# Minibinder recognition of a CPCC domain protein

The target is a cysteine-rich CPCC domain-containing protein from Gammaproteobacteria.

Target sequence: MMEVDMSANCPCCEFKTFDRNSRGNYEICPVCFWEDDPSQEADPNYEGGANGVSLNQARANYKKWGAIKYELIRYVRAPSDKEKI

Starting binder: HLSRALRRAMARVERFFARFMRLADAGRITFEQFRERRKEVLIEGLSRLDDRDDRYKLFRLYRRLIRKGVAHFKAIAAAQ

Structure prediction before any mutation:
């Protein structure tokens, strides 16, 4: 029972926290708190939209703090083993 | 066996989404207003939960409601 699109990577943290190719549908990643706004996916430097930081800024912030913004670090969690693959 | 705190947070998020869908049907909110308000509701709900598994369960409910809410706004726009 293998379905090739059971999960999808978060564009910010790259862990498999989305499912069924639901990227670009405004879902929020529980690992980094990225809200997957299709405009910001399409333009990684766009600072507007749902997140207030661009995707590229969010990626740098995740590497630094573990979330897209410092004030959100207490609301996120580490990826599960299933999400790392 | 959901905790009391999680059940309250889930109910609050569900009531919020139901209210905003009624406002959207009445033409009284924009998609941007919906976007800003729903994120506030999620953060407030997460702030009331100490358990990480409970926080993840609230995230999962929120994702389901977002899918419905985005689809609802798209349907309203298409019907304009």

All structures and outcomes here are computed predictions, with no laboratory measurement behind them.

## The target's Phe33, Tyr75 and Arg77

The first variant, R52S, shortens an arginine on binder helix 3 that lies against the target's Arg77. It is likely a wash, and the starting design remains the incumbent, the best so far. Ser52 only grazes Arg77, so the lost packing may be offset by less repulsion between positive charges.

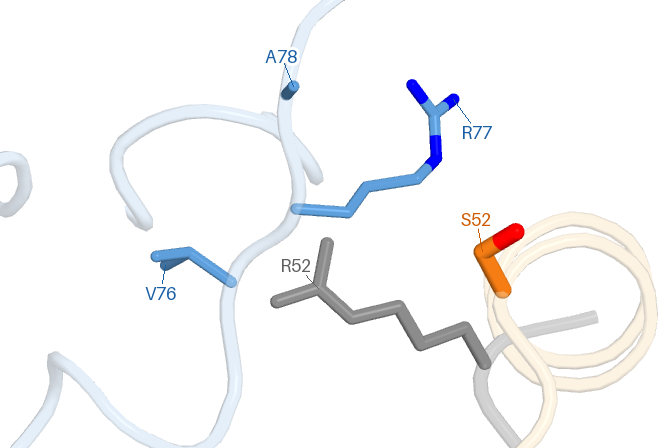
R52S beside the target's Arg77, with the old side chain gray, the new one orange and target residues blue. In every panel, a dashed line is a polar contact in that particular model; the text goes by what most predictions agree on, which may be fewer bonds.

L46W enlarges a leucine on binder helix 2 that rests on the target's Phe33 and Tyr75. Compared with the incumbent, it is predicted to reduce affinity. No reliable binding arrangement emerges, perhaps because the indole is too bulky to fit against those rings.

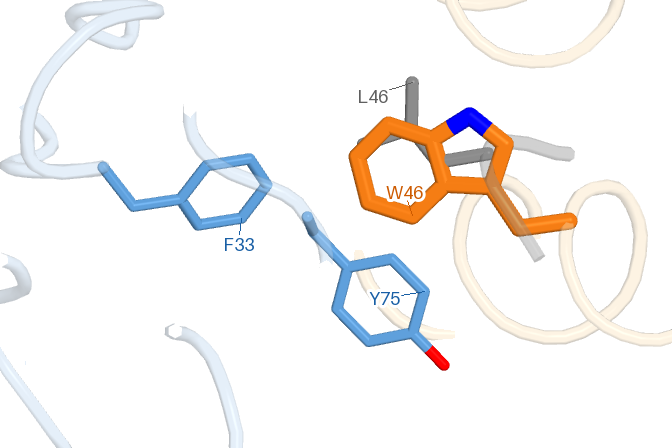
L46W with the target's Phe33 and Tyr75.

I43S/R63S changes both helices. Binder Ile43 touches the target's Phe33 and Tyr75, while Arg63 meets target Phe18 and Glu27 and hydrogen-bonds to the Thr17 backbone. With both serines in the binder, predicted affinity falls sharply, and the complex cannot be modelled with confidence. Lost hydrophobic packing at position 43 is a plausible cause, though the pair does not isolate it.

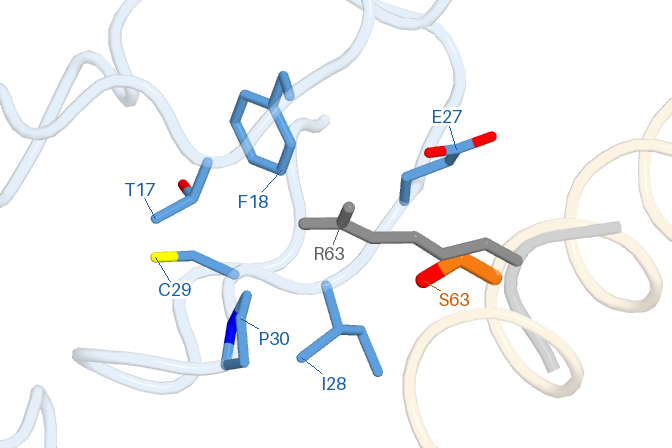
R63S with target residues including Thr17, Phe18 and Glu27.

## Around the target's Glu35 and Asn25

R38H replaces a helix 2 arginine that forms a salt bridge with the target's Glu35. It is likely an improvement and becomes the incumbent. His38 makes no steady contact, but binder Arg35 now pairs with Glu35, and binder Val70 reaches target Asn25. Removing one of several neighboring positive charges may let another engage the carboxylate better.

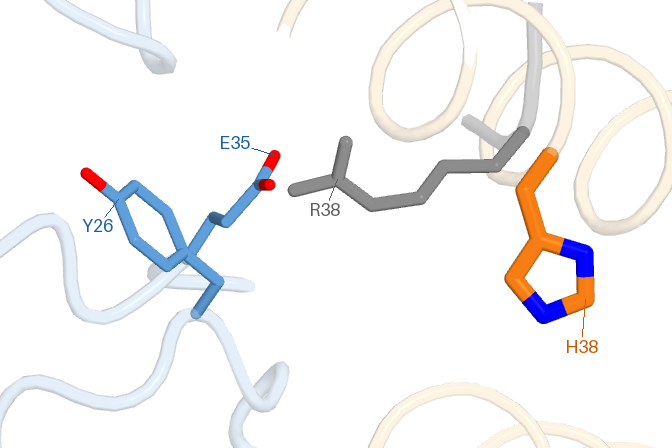
R38H near the target's Tyr26 and Glu35.

K74M alters a helix 3 lysine that just brushes the target's Asn25. The mutation is predicted to weaken binding. Met74 finds no lasting partner, and binder Arg35 loses its bridge to target Glu35. The local contacts do not explain this distant effect.

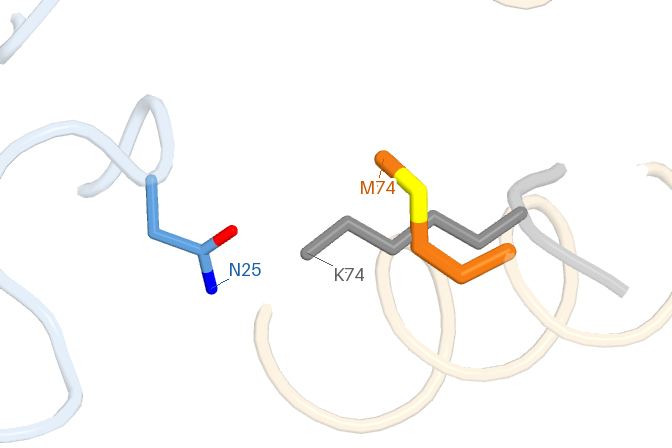
K74M near the target's Asn25.

## The hydrophobic center and its charged flanks

In L42R/F59Y, the original binder leucine skims the target's Ile28 and Phe33, and the phenylalanine sits against Ile28, Pro30 and Phe33. When both mutations enter the binder, computed affinity drops steeply. No dependable pose results. Burying a charge or a hydroxyl against this nonpolar patch is probably costly, and either could be responsible.

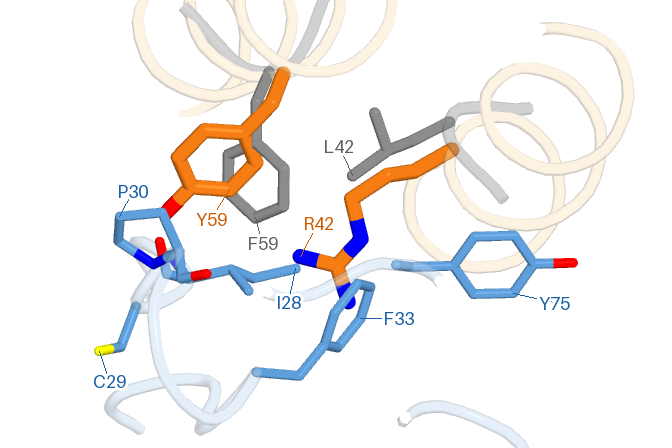
L42R/F59Y laid onto the earlier design's pose, with the target's Ile28, Pro30 and Phe33.

Y56D exchanges a helix 3 tyrosine that leans on the target's Arg77. It is likely a large improvement and joins R38H in the incumbent. Asp56 keeps the packing and adds a salt bridge to Arg77, so charge complementarity is the probable reason. Elsewhere, binder Arg35 switches from target Glu35 to Asp37, and binder His38 reaches target Ile28.

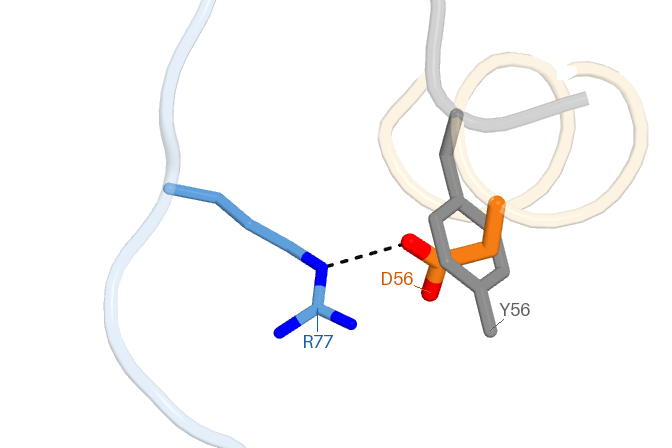
Y56D with the target's Arg77.

R35M/K39F removes two charges from helix 2. Binder Arg35 touches the target's Tyr26, Gly49 and Ala50 and pairs with Asp37, while Lys39 binds target Glu35 and the Ala50 backbone. Relative to the incumbent, the variant is predicted to lose much affinity. Met35 retains only Tyr26, and Phe39 settles against target Ile28, Phe33 and Leu72. The new packing apparently cannot repay two salt bridges and a hydrogen bond.

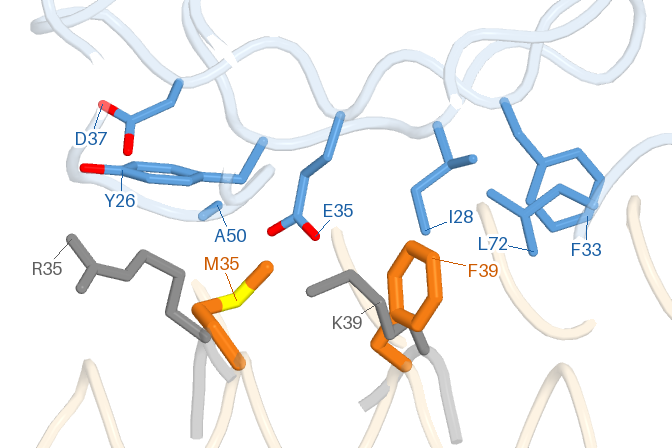
R35M/K39F with target residues including Tyr26, Phe33, Glu35 and Asp37.

K39I/Y62F replaces the same lysine and takes the hydroxyl from binder Tyr62, which touches target Ile28. With these in place, expected affinity falls. Ile39 still meets the target's Glu35 but can neither pair with its charge nor hydrogen-bond to Ala50, and Phe62 has no steady contact. Either loss could contribute.

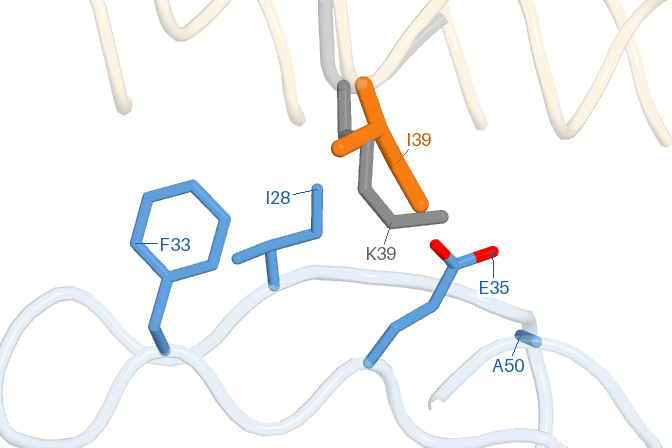
K39I with the target's Ile28, Phe33, Glu35 and Ala50.

## The target's Glu27 and Glu35

T30S/R63A changes a binder loop threonine with no steady contact, along with Arg63, which now pairs with target Glu27 and hydrogen-bonds to the Thr17 and Ile28 backbones. The variant is likely neutral and is not kept. Ser30 stays unengaged, Ala63 scarcely reaches Glu27, and binder Ile66 gains contact with target Tyr26. The arginine's polar bonds may be worth little more than the contacts with water they displace.

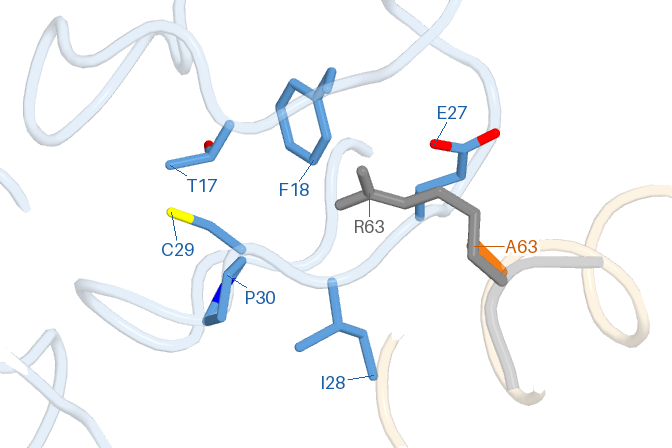
R63A with target residues including Thr17, Glu27 and Ile28.

H38L/E40S lies on helix 2, where His38 by now touches target Ile28 and hydrogen-bonds to Glu35, and binder Glu40 has no regular partner. The pair is predicted to enhance affinity and is carried forward. Neither new residue holds a target contact, but binder Arg35 returns from target Asp37 to Glu35, and binder Lys39 meets target Ile28. The benefit seems indirect, possibly from repositioned neighbors or leucine's preference for helices.

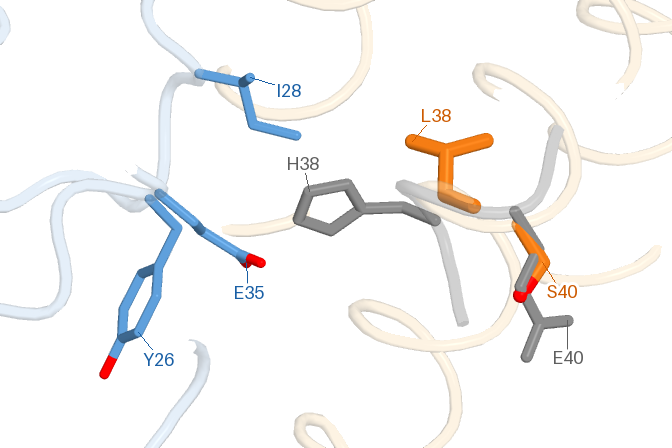
H38L/E40S with the target's Tyr26, Ile28 and Glu35.

## The surface around the target's Phe33

I43E/R55E introduces two acids. Binder Ile43 rests on target Phe33 and Tyr75, and Arg55 donates a hydrogen bond to the backbone of target Arg74. Putting both into the binder lowers predicted affinity greatly. Glu43 stays against the rings, where shedding water from its charge is probably expensive, and Glu55 loses the backbone bond.

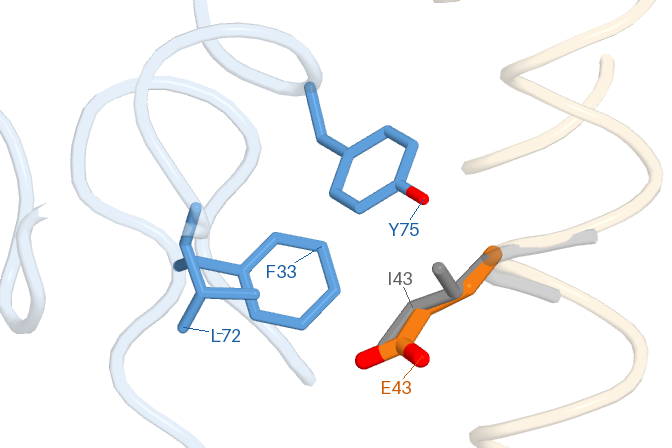
I43E with the target's Phe33, Leu72 and Tyr75.

L46H/F59I changes the binder leucine on target Tyr75 and the phenylalanine spanning target Ile28, Pro30 and Phe33. It is likely a setback. His46 touches both Phe33 and Tyr75, but Ile59 no longer reaches Ile28, and binder Lys39 and Ile43 part from Phe33. A shorter, branched residue beside a more polar one may cover the patch less well.

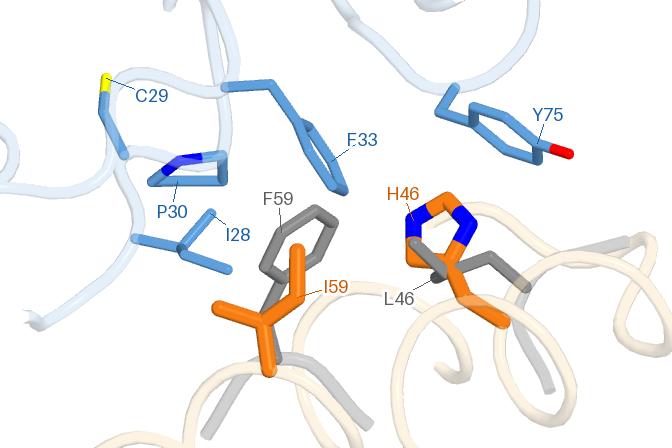
L46H/F59I with the target's Ile28, Pro30, Phe33 and Tyr75.

F31Q/F59M removes that same Phe59 ring and binder Phe31, which lies on target Tyr26. Against the incumbent, it is predicted to reduce affinity severely. Met59 keeps all three of the ring's partners, whereas Gln31 hardly meets Tyr26, and binder Arg35 and Lys39 lose some packing. Phe31 may anchor this end of helix 2, although flexible methionine could also be a poor substitute for a ring.

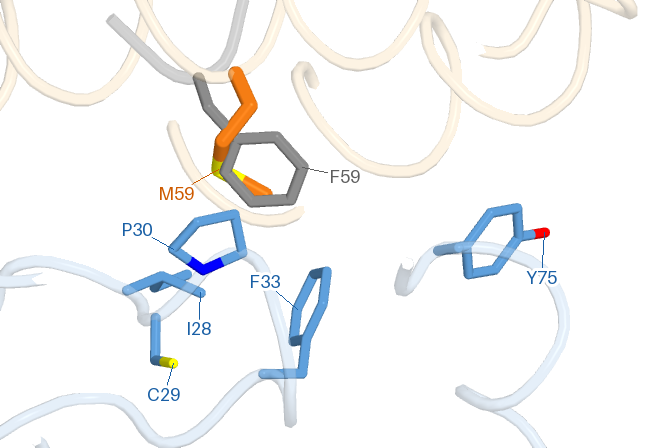
F59M with target residues including Ile28, Pro30 and Phe33.

## The polar rim

F16S/R63G pairs a helix 1 position lacking steady target contact with binder Arg63, which engages target Glu27 and the Thr17 backbone. With both mutations installed, modelled affinity rises, and the variant becomes the incumbent. Ser16 remains unengaged, Gly63 only brushes Glu27, and binder Arg67 gains contact with target Ser22. Arg67 may have more room to settle, but the contacts do not clearly explain the gain or assign it to either mutation.

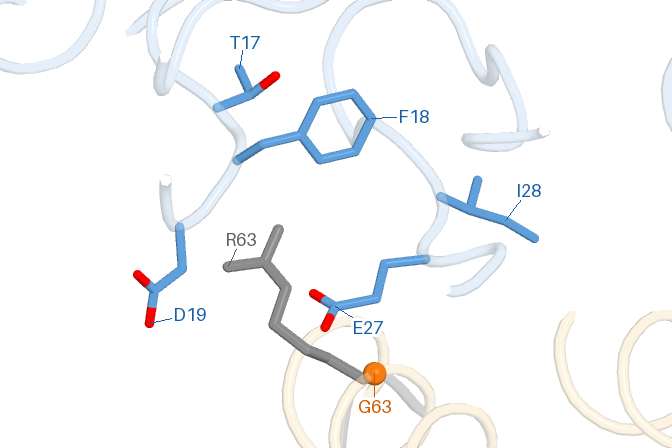
R63G with target residues including Thr17, Asp19 and Glu27.

D56W/R67K alters binder Asp56, the partner of target Arg77, and binder Arg67, which pairs with target Glu27 and touches Ser22 and Asn25. It is likely a step backward. Trp56 lies on target Pro30 instead, while Lys67 hydrogen-bonds to Ser22 and keeps Asn25. Both salt bridges disappear, which probably outweighs the new contacts.

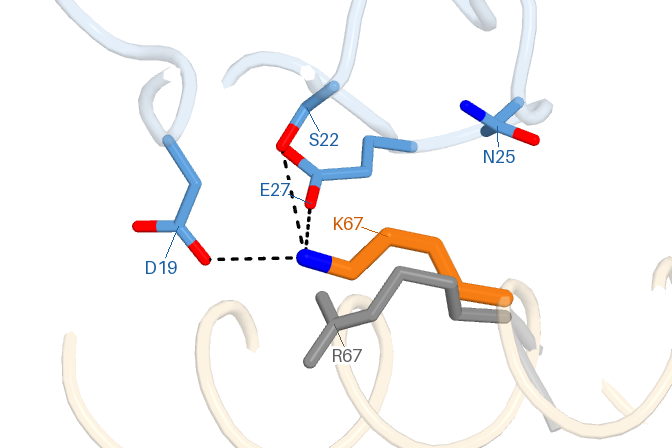
R67K with the target's Asp19, Ser22, Asn25 and Glu27.

## The whole interface

The best design carries F16S/R38L/E40S/Y56D/R63G. Its interface is confidently modelled, and it is predicted to bind far better than the start.

Final binder: HLSRALRRAMARVERSFARFMRLADAGRITFEQFRERLKSVLIEGLSRLDDRDDRDKLFRLYGRLIRKGVAHFKAIAAAQ

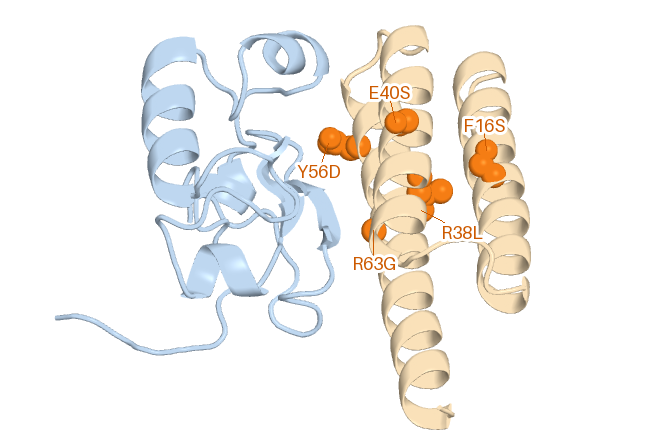
The final complex, with the target pale blue, the binder pale orange and side chains that differ from the start as orange spheres.

The predictions favor a nonpolar center: binder Ile43, Leu46 and Phe59 over the target's Ile28, Pro30, Phe33 and Tyr75, with binder Phe31 on target Tyr26 and binder Tyr62 on target Ile28. Variants that bring charge, polarity or extra bulk to this center fare worse, though most carry two mutations.

Around the center, they favor matched charges. The clearest case is aspartate at binder position 56, facing target Arg77. Paired mutations also support keeping binder Arg35 and Lys39 at target Glu35, Arg67 at target Glu27, and Arg55 at the backbone of target Arg74. Binder positions 38, 52 and 63 can do without arginine, while lysine is preferred to methionine at 74. The changes to avoid are those that disturb the hydrophobic fit or trade the salt bridges at binder positions 35, 39 and 56 for nonpolar contact.